Designing an antibody Fv against a bacterial lactonase family protein

The site on this bacterial lactonase family protein poses a problem of mixed chemistry. Its strands and loops set leucines, prolines and other nonpolar residues close to acidic and polar ones. A binder has to cover the greasy surface without leaving nearby charges and hydrogen-bonding groups buried and unpartnered.

Target sequence: MTISDADARPRAVLGYLPDGTTNLVFADAQGTSRAVVGVEPDGSTHALFSDRAGKIRTLVGVGADGVPSVSVLNENQGGGSPEAP

Starting Fv: VH: DVQLQESGPSLVKPSQTLSLTCSVTGDSVTRGRWSWIRKFPGNRLEYMGYVDDSGDAYYNPSLKSRISITRDTSKNQYYLDLNSVTTEDTATYYCANPSYNYWGQGTLVTVSA VL: DIVLTQSPATLSVTPGNSVSLSCRASQSVDHYLHWYQQKSHESPRLLIKFVVFLLSGIPSRFSGSGSGTDFTLSINSVETEDFGMYFCQQLTQLPITFGGGTKLEIK

Co-folded model of the target and the binder:
């Protein structure tokens, strides 16, 4: 299920990935995925937010073991300011 | 306490069918996607296919019609059949449910005359 | 098929030093890239999913980064238990494919 803009570029996609993950993806006009919400086959959940280069900068999730996580990443995705739990 | 264990022959002759069994304990083969993955000499991994919770299978197109993956829910097992093998099918074969990070220990199968 | 190219093929490191392993995709895989570790005589083990998500129980010295076609696995202060093979895997489209691997070995 895909919502497209006037130039037929996909802007929102409800998908089912090869591994069985179900997700909802919002893309910008350049085709870059910017926001994602998904449920994985093991029951894990996630929400991912990316910058204009497509790099994930904010992520939240709950693992299959029930453990929540929240991360805020800098432009290099490694040494950024940690998000408090 | 989920365990996956591959069983089957370690040596198969060219043109024969390679048949492997994965025995699963601690979870049901009706839950999720139960895969076969192989590692060739030289460390290349290939995702061969899976059988899912409906009993439907997916096969890597590279294996064409040579592959069959099936299950037996009463025995809690699933199976790989690979027809018409050649020496290029020599590999370590893993049964796996990667979404849950469940892997068997792997079994080396050598195809040799 | 999407080809994943890992470099270097072999990376020698003294324990305590940090390393970065590269994975490049032949076309965009968006964020649908996982990292596996496989030690000698063991099965593959999932370390990182969706580029950046560390699985529970994986040491925090492991991290992932990248997007689209260029991805990196970083290990800060390598420990002796980290030696082995590392594979990237894409799952944006069928067939699911793996990279050729990087062997991390003691210098």
């Amino acid at each position: 299920m895909t919502i497209s803009d006037a130039d037929a570029r996909p802007r929102a996609v409800l998908g089912y990935l090869p591994d069985g993950t179900t997700n909802l993806v919002f893309a910008d006009a350049q085709g870059t995925s910017r926001a994602v919400v998904g449920v994985e086959p093991d029951g894990s959940t996630h929400a991912l937010f990316s910058d204009r280069a497509g790099k994930i900068r904010t992520l939240v999730g709950v693992g299959a073991d029930g453990v929540p996580s929240v991360s805020v990443l800098n432009e290099n995705q490694g040494g950024g300011s940690p998000e408090a739990p | 306490d989920v365990q996956l264990q591959e069983s089957g022959p370690s040596l198969v002759k060219p043109s024969q069918t390679l048949s492997l069994t994965c025995s699963v304990t601690g979870d049901s083969v009706t839950r999720g996607r139960w895969s076969w993955i192989r590692k060739f000499p030289g460390n290349r991994l290939e995702y061969m296919g899976y059988v899912d919770d409906s009993g439907d299978a997916y096969y890597n197109p590279s294996l064409k019609s040579r592959i069959s993956i099936t299950r037996d829910t009463s025995k809690n097992q699933y199976y790989l059949d690979l027809n018409s093998v050649t020496t290029e099918d020599t590999a370590t074969y893993y049964c796996a449910n990667p979404s849950y990070n469940y892997w068997g220990q792997g079994t080396l199968v050598t195809v040799s005359a | 098929d999407i080809v994943l190219t890992q470099s270097p093929a072999t990376l020698s490191v003294t324990p305590g030093n940090s390393v970065s392993l590269s994975c490049r995709a032949s076309q965009s895989v968006d964020h649908y890239l996982h990292w596996y570790q496989q030690k000698s005589h063991e099965s593959p083990r999932l370390l990182i999913k969706f580029v950046v998500f560390l699985l529970s129980g994986i040491p925090s010295r492991f991290s992932g980064s990248g997007s689209g076609t260029d991805f990196t696995l970083s290990i800060n202060s390598v420990e002796t238990e980290d030696f082995g093979m590392y594979f990237c895997q894409q799952l944006t489209q069928l067939p699911i494919t793996f990279g050729g691997g990087t062997k991390l070995e003691i210098k």

All structures and binding changes described here are the predictions of a computational model, and none has been observed experimentally. Binder residues carry H: for the heavy chain or L: for the light chain, and residues without a prefix belong to the target. Numbering runs sequentially along each chain and follows no antibody scheme. Each mutant is made from, and compared with, the parent, meaning the best design so far.

Problem: In CDR-H1, H:R33 hydrogen bonds to target Y16 and the P18 backbone and lies against Y16 and D19. In CDR-L3, L:L91 also rests on D19. What does H:R33S/L:L91I do?

Solution: Predicted binding is weaker, so the parent stays. L:I91 still meets D19, but H:S33 only grazes P41. The lost arginine contacts are the likelier cause, though the mutations are not tested separately.

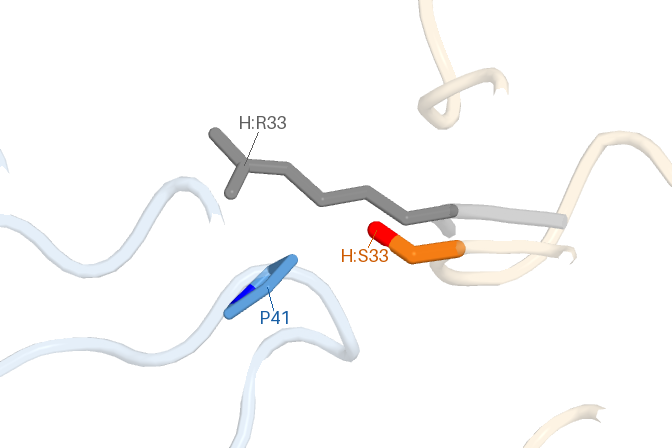
H:R33S near target P41, with the old binder laid onto the new pose, the old side chain gray, the new one orange and target residues blue. These views use one predicted model apiece and draw its polar contacts as dashes; the discussion ignores those that don't recur across predictions.

Problem: L:Y32 in CDR-L1 sits against target L17 and hydrogen bonds to N23, while L:T92 in CDR-L3 hardly reaches P18. How does L:Y32R/L:T92A fare?

Solution: This mutant is expected to be a much weaker binder and is dropped. The model cannot place it reliably on the target. Tyrosine offers both a ring for the leucine and a hydroxyl for the asparagine, a pairing that arginine probably imitates poorly.

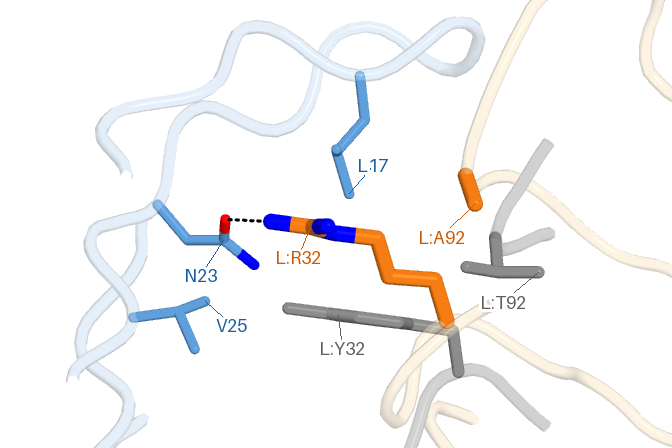
L:Y32R/L:T92A with target L17, N23 and V25.

Problem: H:S99 in CDR-H3 rests on target P41, and L:Y32 engages L17 and N23. What follows from H:S99L/L:Y32H?

Solution: Predicted binding is far weaker, with no dependable bound structure, and the parent is kept. Histidine may be too short to replace tyrosine, or leucine too bulky beside P41.

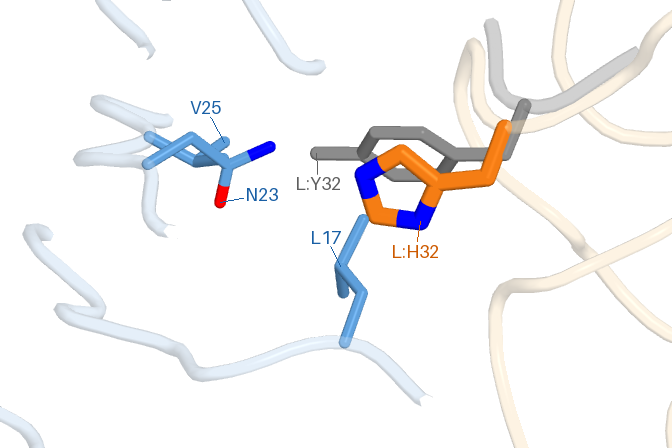
L:Y32H with target L17, N23 and V25.

Problem: H:S99V/L:Y32K replaces the same serine at P41 and the same tyrosine at L17 and N23. Is this pair favorable?

Solution: It is computed to be strongly unfavorable, again without a reliable placement, and is discarded. Loss of L:Y32 is common to this mutant and the previous two, which suggests that the tyrosine matters, although it never changes alone.

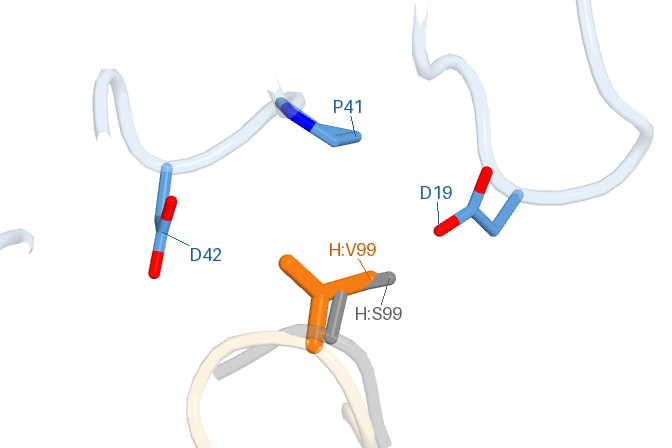
H:S99V with target D19, P41 and D42.

Problem: H:Y100 in CDR-H3 hydrogen bonds to the backbone of target P41 and lies along P41 and D42. What is the effect of H:Y100R?

Solution: Predicted binding is essentially unchanged, and the parent stays. Arginine keeps the backbone hydrogen bond and the contact with D42, though it no longer packs against P41. A long side chain that donates a hydrogen bond seems sufficient here.

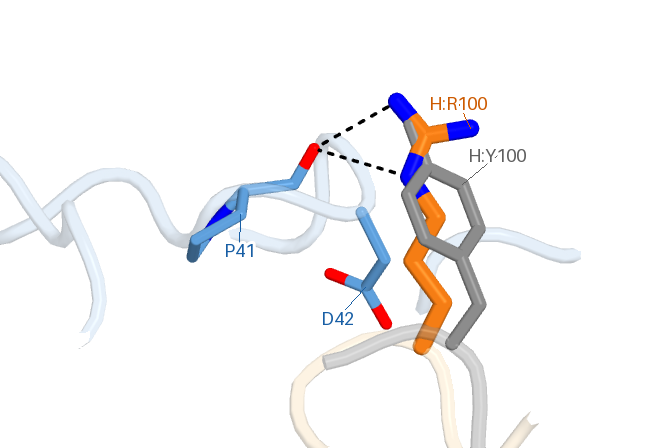
H:Y100R with target P41 and D42.

Problem: H:R33 engages target Y16, P18 and D19, and L:D30 in CDR-L1 hydrogen bonds to target S33. What happens with H:R33I/L:D30K?

Solution: The mutant is predicted to bind much more weakly and is set aside. No trustworthy complex emerges. Isoleucine cannot make arginine's hydrogen bonds, and lysine reverses the charge at L:30, so either could be responsible.

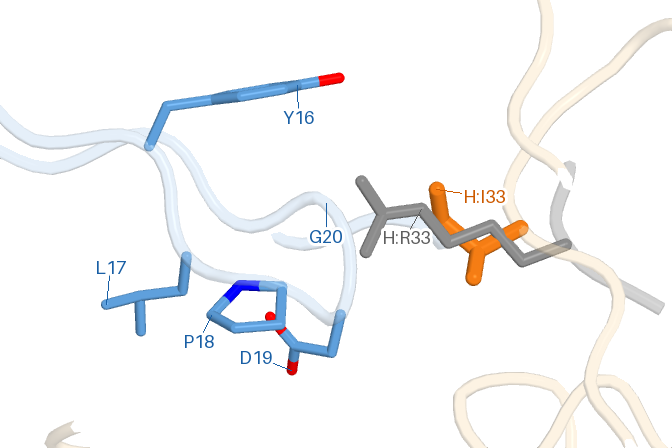
H:R33I with target Y16, L17, P18, D19 and G20.

Problem: L:D30 bonds to target S33, and the ring of L:F50 in CDR-L2 lies against E40 and H46. How does L:D30E/L:F50D compare with the parent?

Solution: It is computed to be highly unfavorable, its position on the target is uncertain, and it is not kept. Aspartate at L:50 removes the ring and would put a negative charge beside E40, a more plausible cause than the conservative mutation at L:30.

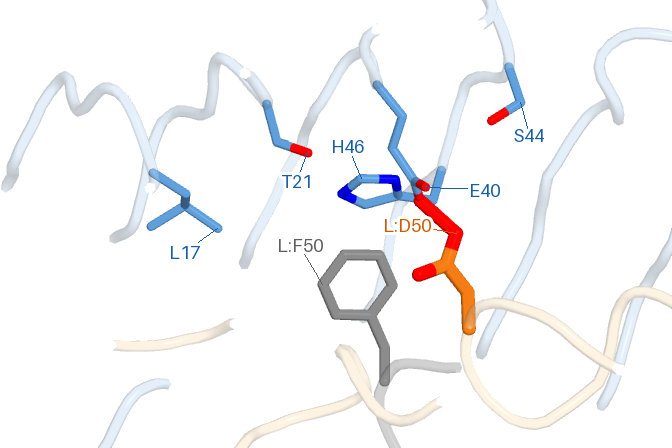
L:F50D with target L17, T21, E40, S44 and H46.

Problem: L:L91 presses against target D19. What does L:L91D do on its own?

Solution: Predicted binding is much weaker, with no convincing bound arrangement, so leucine stays. The new carboxylate would face that of D19, and repulsion together with lost nonpolar packing probably accounts for the result.

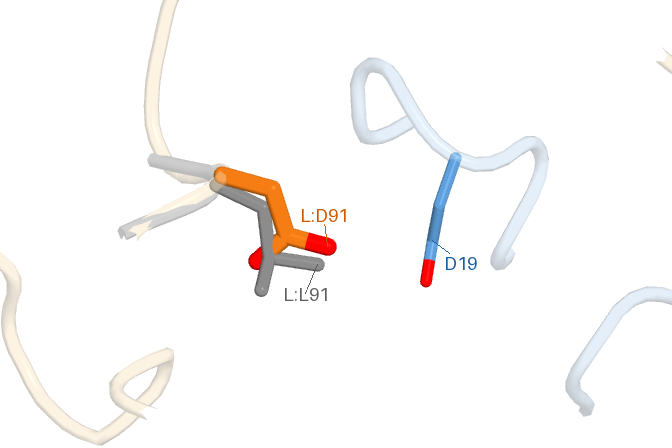
L:L91D with target D19.

Problem: L:F53 in CDR-L2 covers target H46, L48 and L59. What is the outcome of L:F53K?

Solution: Predicted binding is stronger, and this mutant becomes the parent. Lysine gives up H46 and L48 but still lies against L59 and forms a salt bridge with E40, which framework residue L:K49 also pairs with. The added charge pair apparently outweighs the lost aromatic packing.

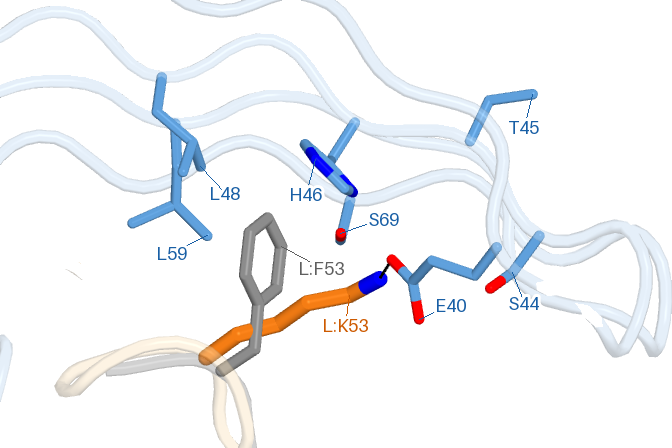
L:F53K with target E40, S44, T45, H46, L48, L59 and S69.

Problem: In CDR-L3, L:T92 skims target P18 and L:L94 rests on it. How does L:T92G/L:L94I fare?

Solution: The mutant is expected to be a weaker binder and is dropped. L:I94 still meets P18, while L:G92 has no lasting contact. These small differences explain little, though glycine may loosen the loop.

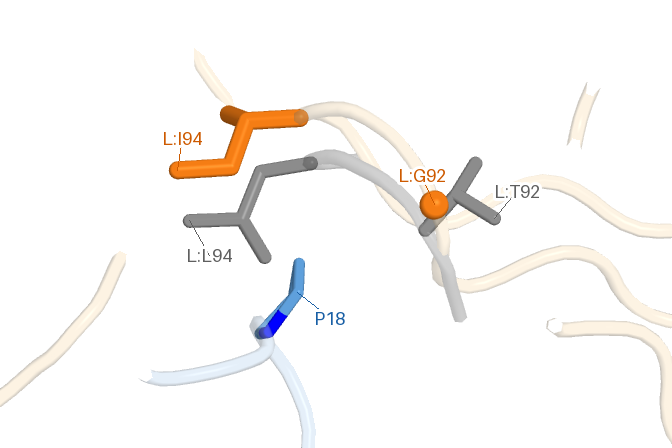
L:T92G/L:L94I with target P18.

Problem: L:K53 pairs with target E40 and lies against L59. What does L:K53H change?

Solution: This mutant is predicted to bind more weakly, so lysine remains. Histidine keeps L59, and L:F50 picks up L48, but the salt bridge disappears. A shorter, mostly neutral side chain seems a poorer partner for E40.

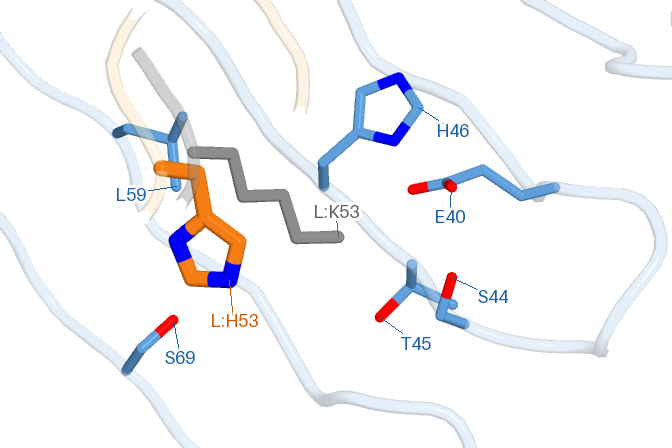
L:K53H with target E40, S44, T45, H46, L59 and S69.

Problem: H:R33 bonds to target Y16 and the P18 backbone and touches D19, while L:K53 contacts E40 and L59. What comes of H:R33Y/L:K53R?

Solution: The pair is computed to be about neutral, and the parent stays. L:R53 preserves both lysine contacts. H:Y33 bonds to Y16 and lies against D19, G20 and P41, while H:Y50 takes over the hydrogen bond to the P18 backbone, which may compensate for the missing arginine.

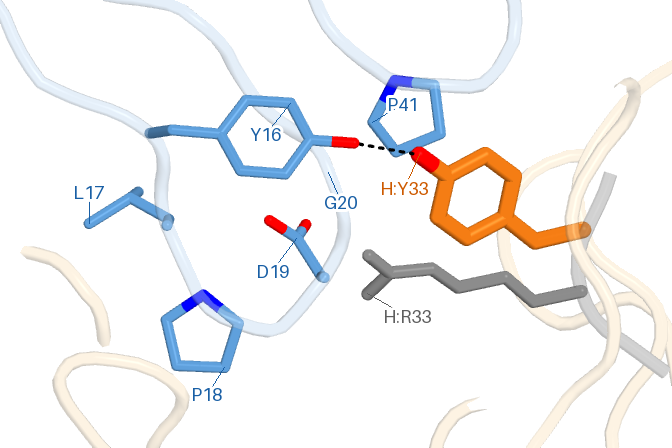
H:R33Y with target Y16, L17, P18, D19, G20 and P41.

Problem: L:L94 and L:I96 in CDR-L3 both rest on target P18. What is the effect of L:L94E/L:I96M?

Solution: The mutant is predicted to bind more tightly and is the new parent. Both residues still meet P18, and L:M96 also reaches D19. Flexible methionine may fit this loop more closely, but its contribution cannot be separated from that of the glutamate.

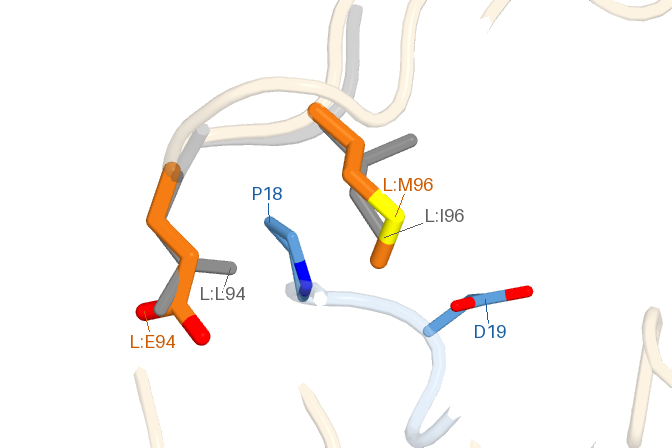
L:L94E/L:I96M with target P18 and D19.

Problem: H:S99 touches target P41, and H:Y100 bonds to the P41 backbone and covers P41 and D42. How does H:S99K/H:Y100W fare?

Solution: Predicted binding is far weaker, and the mutant is discarded. H:K99 forms a salt bridge with D42, but H:W100 only brushes D19 and the binder shifts on the target. L:H31 gains hydrogen bonds and L:Y32 packs against N23, yet the salt bridges from L:K49 to D42 and from L:K53 to E40 are lost, as is the contact of L:M96 with D19. The two larger side chains probably cannot fit without disturbing the rest of the interface.

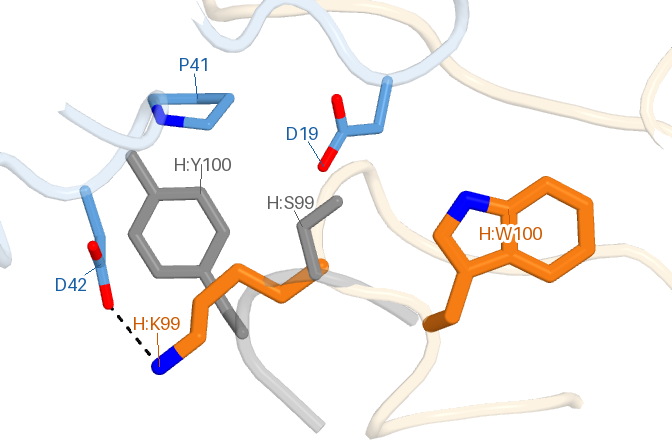
H:S99K/H:Y100W with target D19, P41 and D42.

Problem: H:S99 sits against target P41, and L:L91 against D19. What does H:S99G/L:L91I do?

Solution: It is expected to be a stronger binder and becomes the parent. H:G99 only lightly touches P41 and D42, L:I91 keeps D19, and L:K49 loses its salt bridge with D42. The contacts do not explain the gain. Glycine may let CDR-H3 settle more comfortably, but neither mutation can be credited alone.

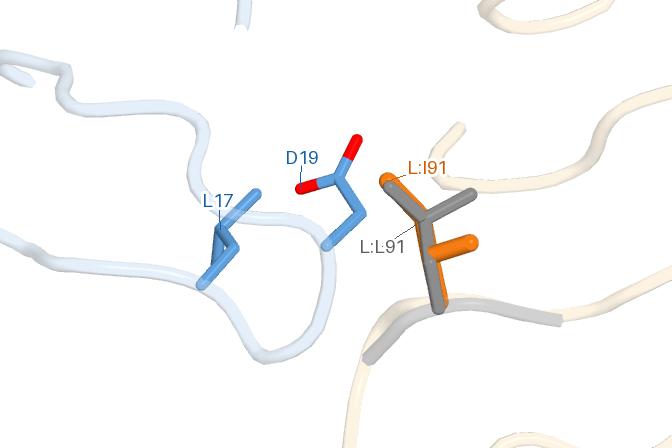
L:L91I with target L17 and D19.

Problem: L:K53 contacts target E40 and L59, while L:Q93 in CDR-L3 scarcely reaches P18. Is L:K53Q/L:Q93I favorable?

Solution: It is computed to be unfavorable and is not carried forward. L:I93 stays at the fringe of P18, and L:Q53 keeps L59 without the salt bridge. As with histidine, the missing positive charge is the likely reason.

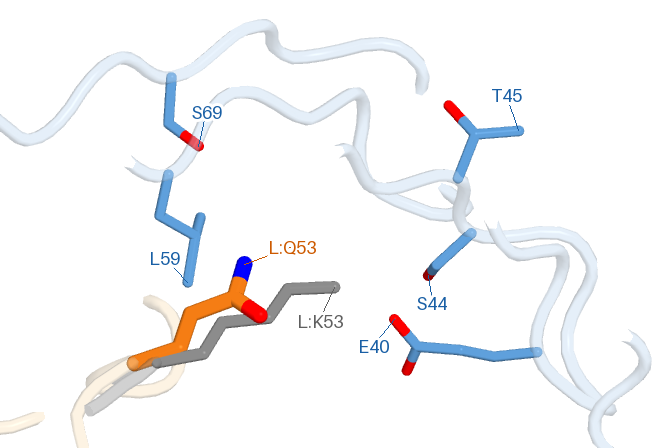
L:K53Q with target E40, S44, T45, L59 and S69.

Problem: H:Y100 engages target P41 and D42, and L:F50 lies against E40 and H46. What follows from H:Y100F/L:F50N?

Solution: Predicted binding is weaker, so the parent stands. H:F100, lacking the hydroxyl, loses the P41 hydrogen bond and just grazes D19. L:N50 hydrogen bonds to E40, but the L:K53 salt bridge is gone. H:R33 trades packing on D19 for Y16, and L:H31 gains contacts with target S33 and G54. The new contacts apparently do not repay the losses, and either mutation may contribute.

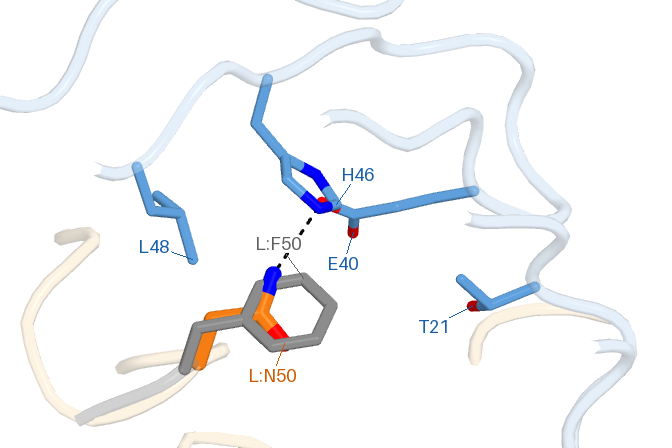
L:F50N with target T21, E40, H46 and L48.

Problem: H:R33 bonds to target Y16 and the P18 backbone and lies against D19 and G20, while L:D30 now barely reaches target S33. How does H:R33Y/L:D30N compare?

Solution: The mutant is predicted to bind more weakly and is dropped. L:N30 remains marginal, and H:Y33 keeps the packing but makes neither hydrogen bond. Unlike the earlier mutant with this tyrosine, nothing takes over the bond to P18, which may explain the difference.

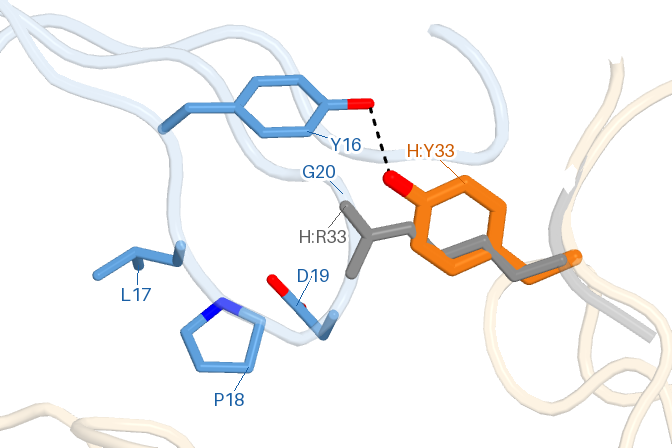
H:R33Y with target Y16, L17, P18, D19 and G20.

The best design overall carries H:S99G/L:F53K/L:L91I/L:L94E/L:I96M. It is predicted to bind much more tightly than the starting Fv, and its interface is modelled with confidence.

Final Fv: VH: DVQLQESGPSLVKPSQTLSLTCSVTGDSVTRGRWSWIRKFPGNRLEYMGYVDDSGDAYYNPSLKSRISITRDTSKNQYYLDLNSVTTEDTATYYCANPGYNYWGQGTLVTVSA VL: DIVLTQSPATLSVTPGNSVSLSCRASQSVDHYLHWYQQKSHESPRLLIKFVVKLLSGIPSRFSGSGSGTDFTLSINSVETEDFGMYFCQQITQEPMTFGGGTKLEIK

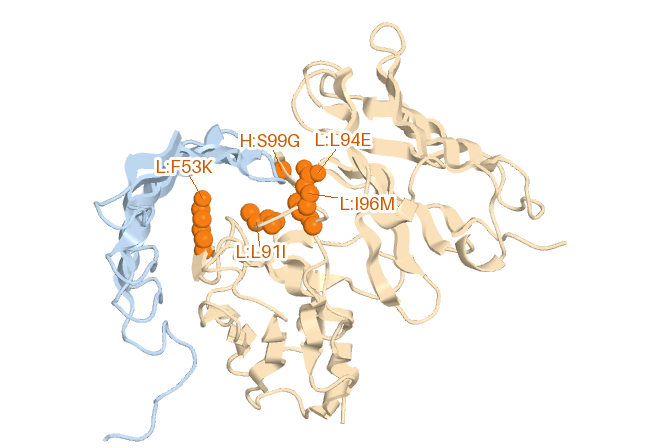
The whole final complex, with the target pale blue, the binder pale orange and side chains that differ from the start as orange spheres.

The predictions favor a long, positively charged side chain at L:53 that pairs with target E40 while lying against L59, with L:K49 and the ring of L:F50 alongside. Around target Y16 to G20, they favor the hydrogen bonds of arginine at H:33, nonpolar leucine or isoleucine at L:91, and the combination of L:E94 and L:M96 over P18. Tyrosine at L:32 suits L17 and N23. At P41, they favor a small residue at H:99 and a donor at H:100, tyrosine or arginine, that reaches the backbone. L:H31, L:V52 and the light-chain framework from L:S63 to L:S67 complete the modelled interface, though no mutant tests them.

The predictions disfavor an aspartate facing D19 at L:91 and loss of the positive charge at L:53. Judging from paired mutations, they also argue against an acid at L:50, replacing L:Y32, giving up the hydrogen bonds of H:33 or H:100, and crowding CDR-H3 with larger side chains.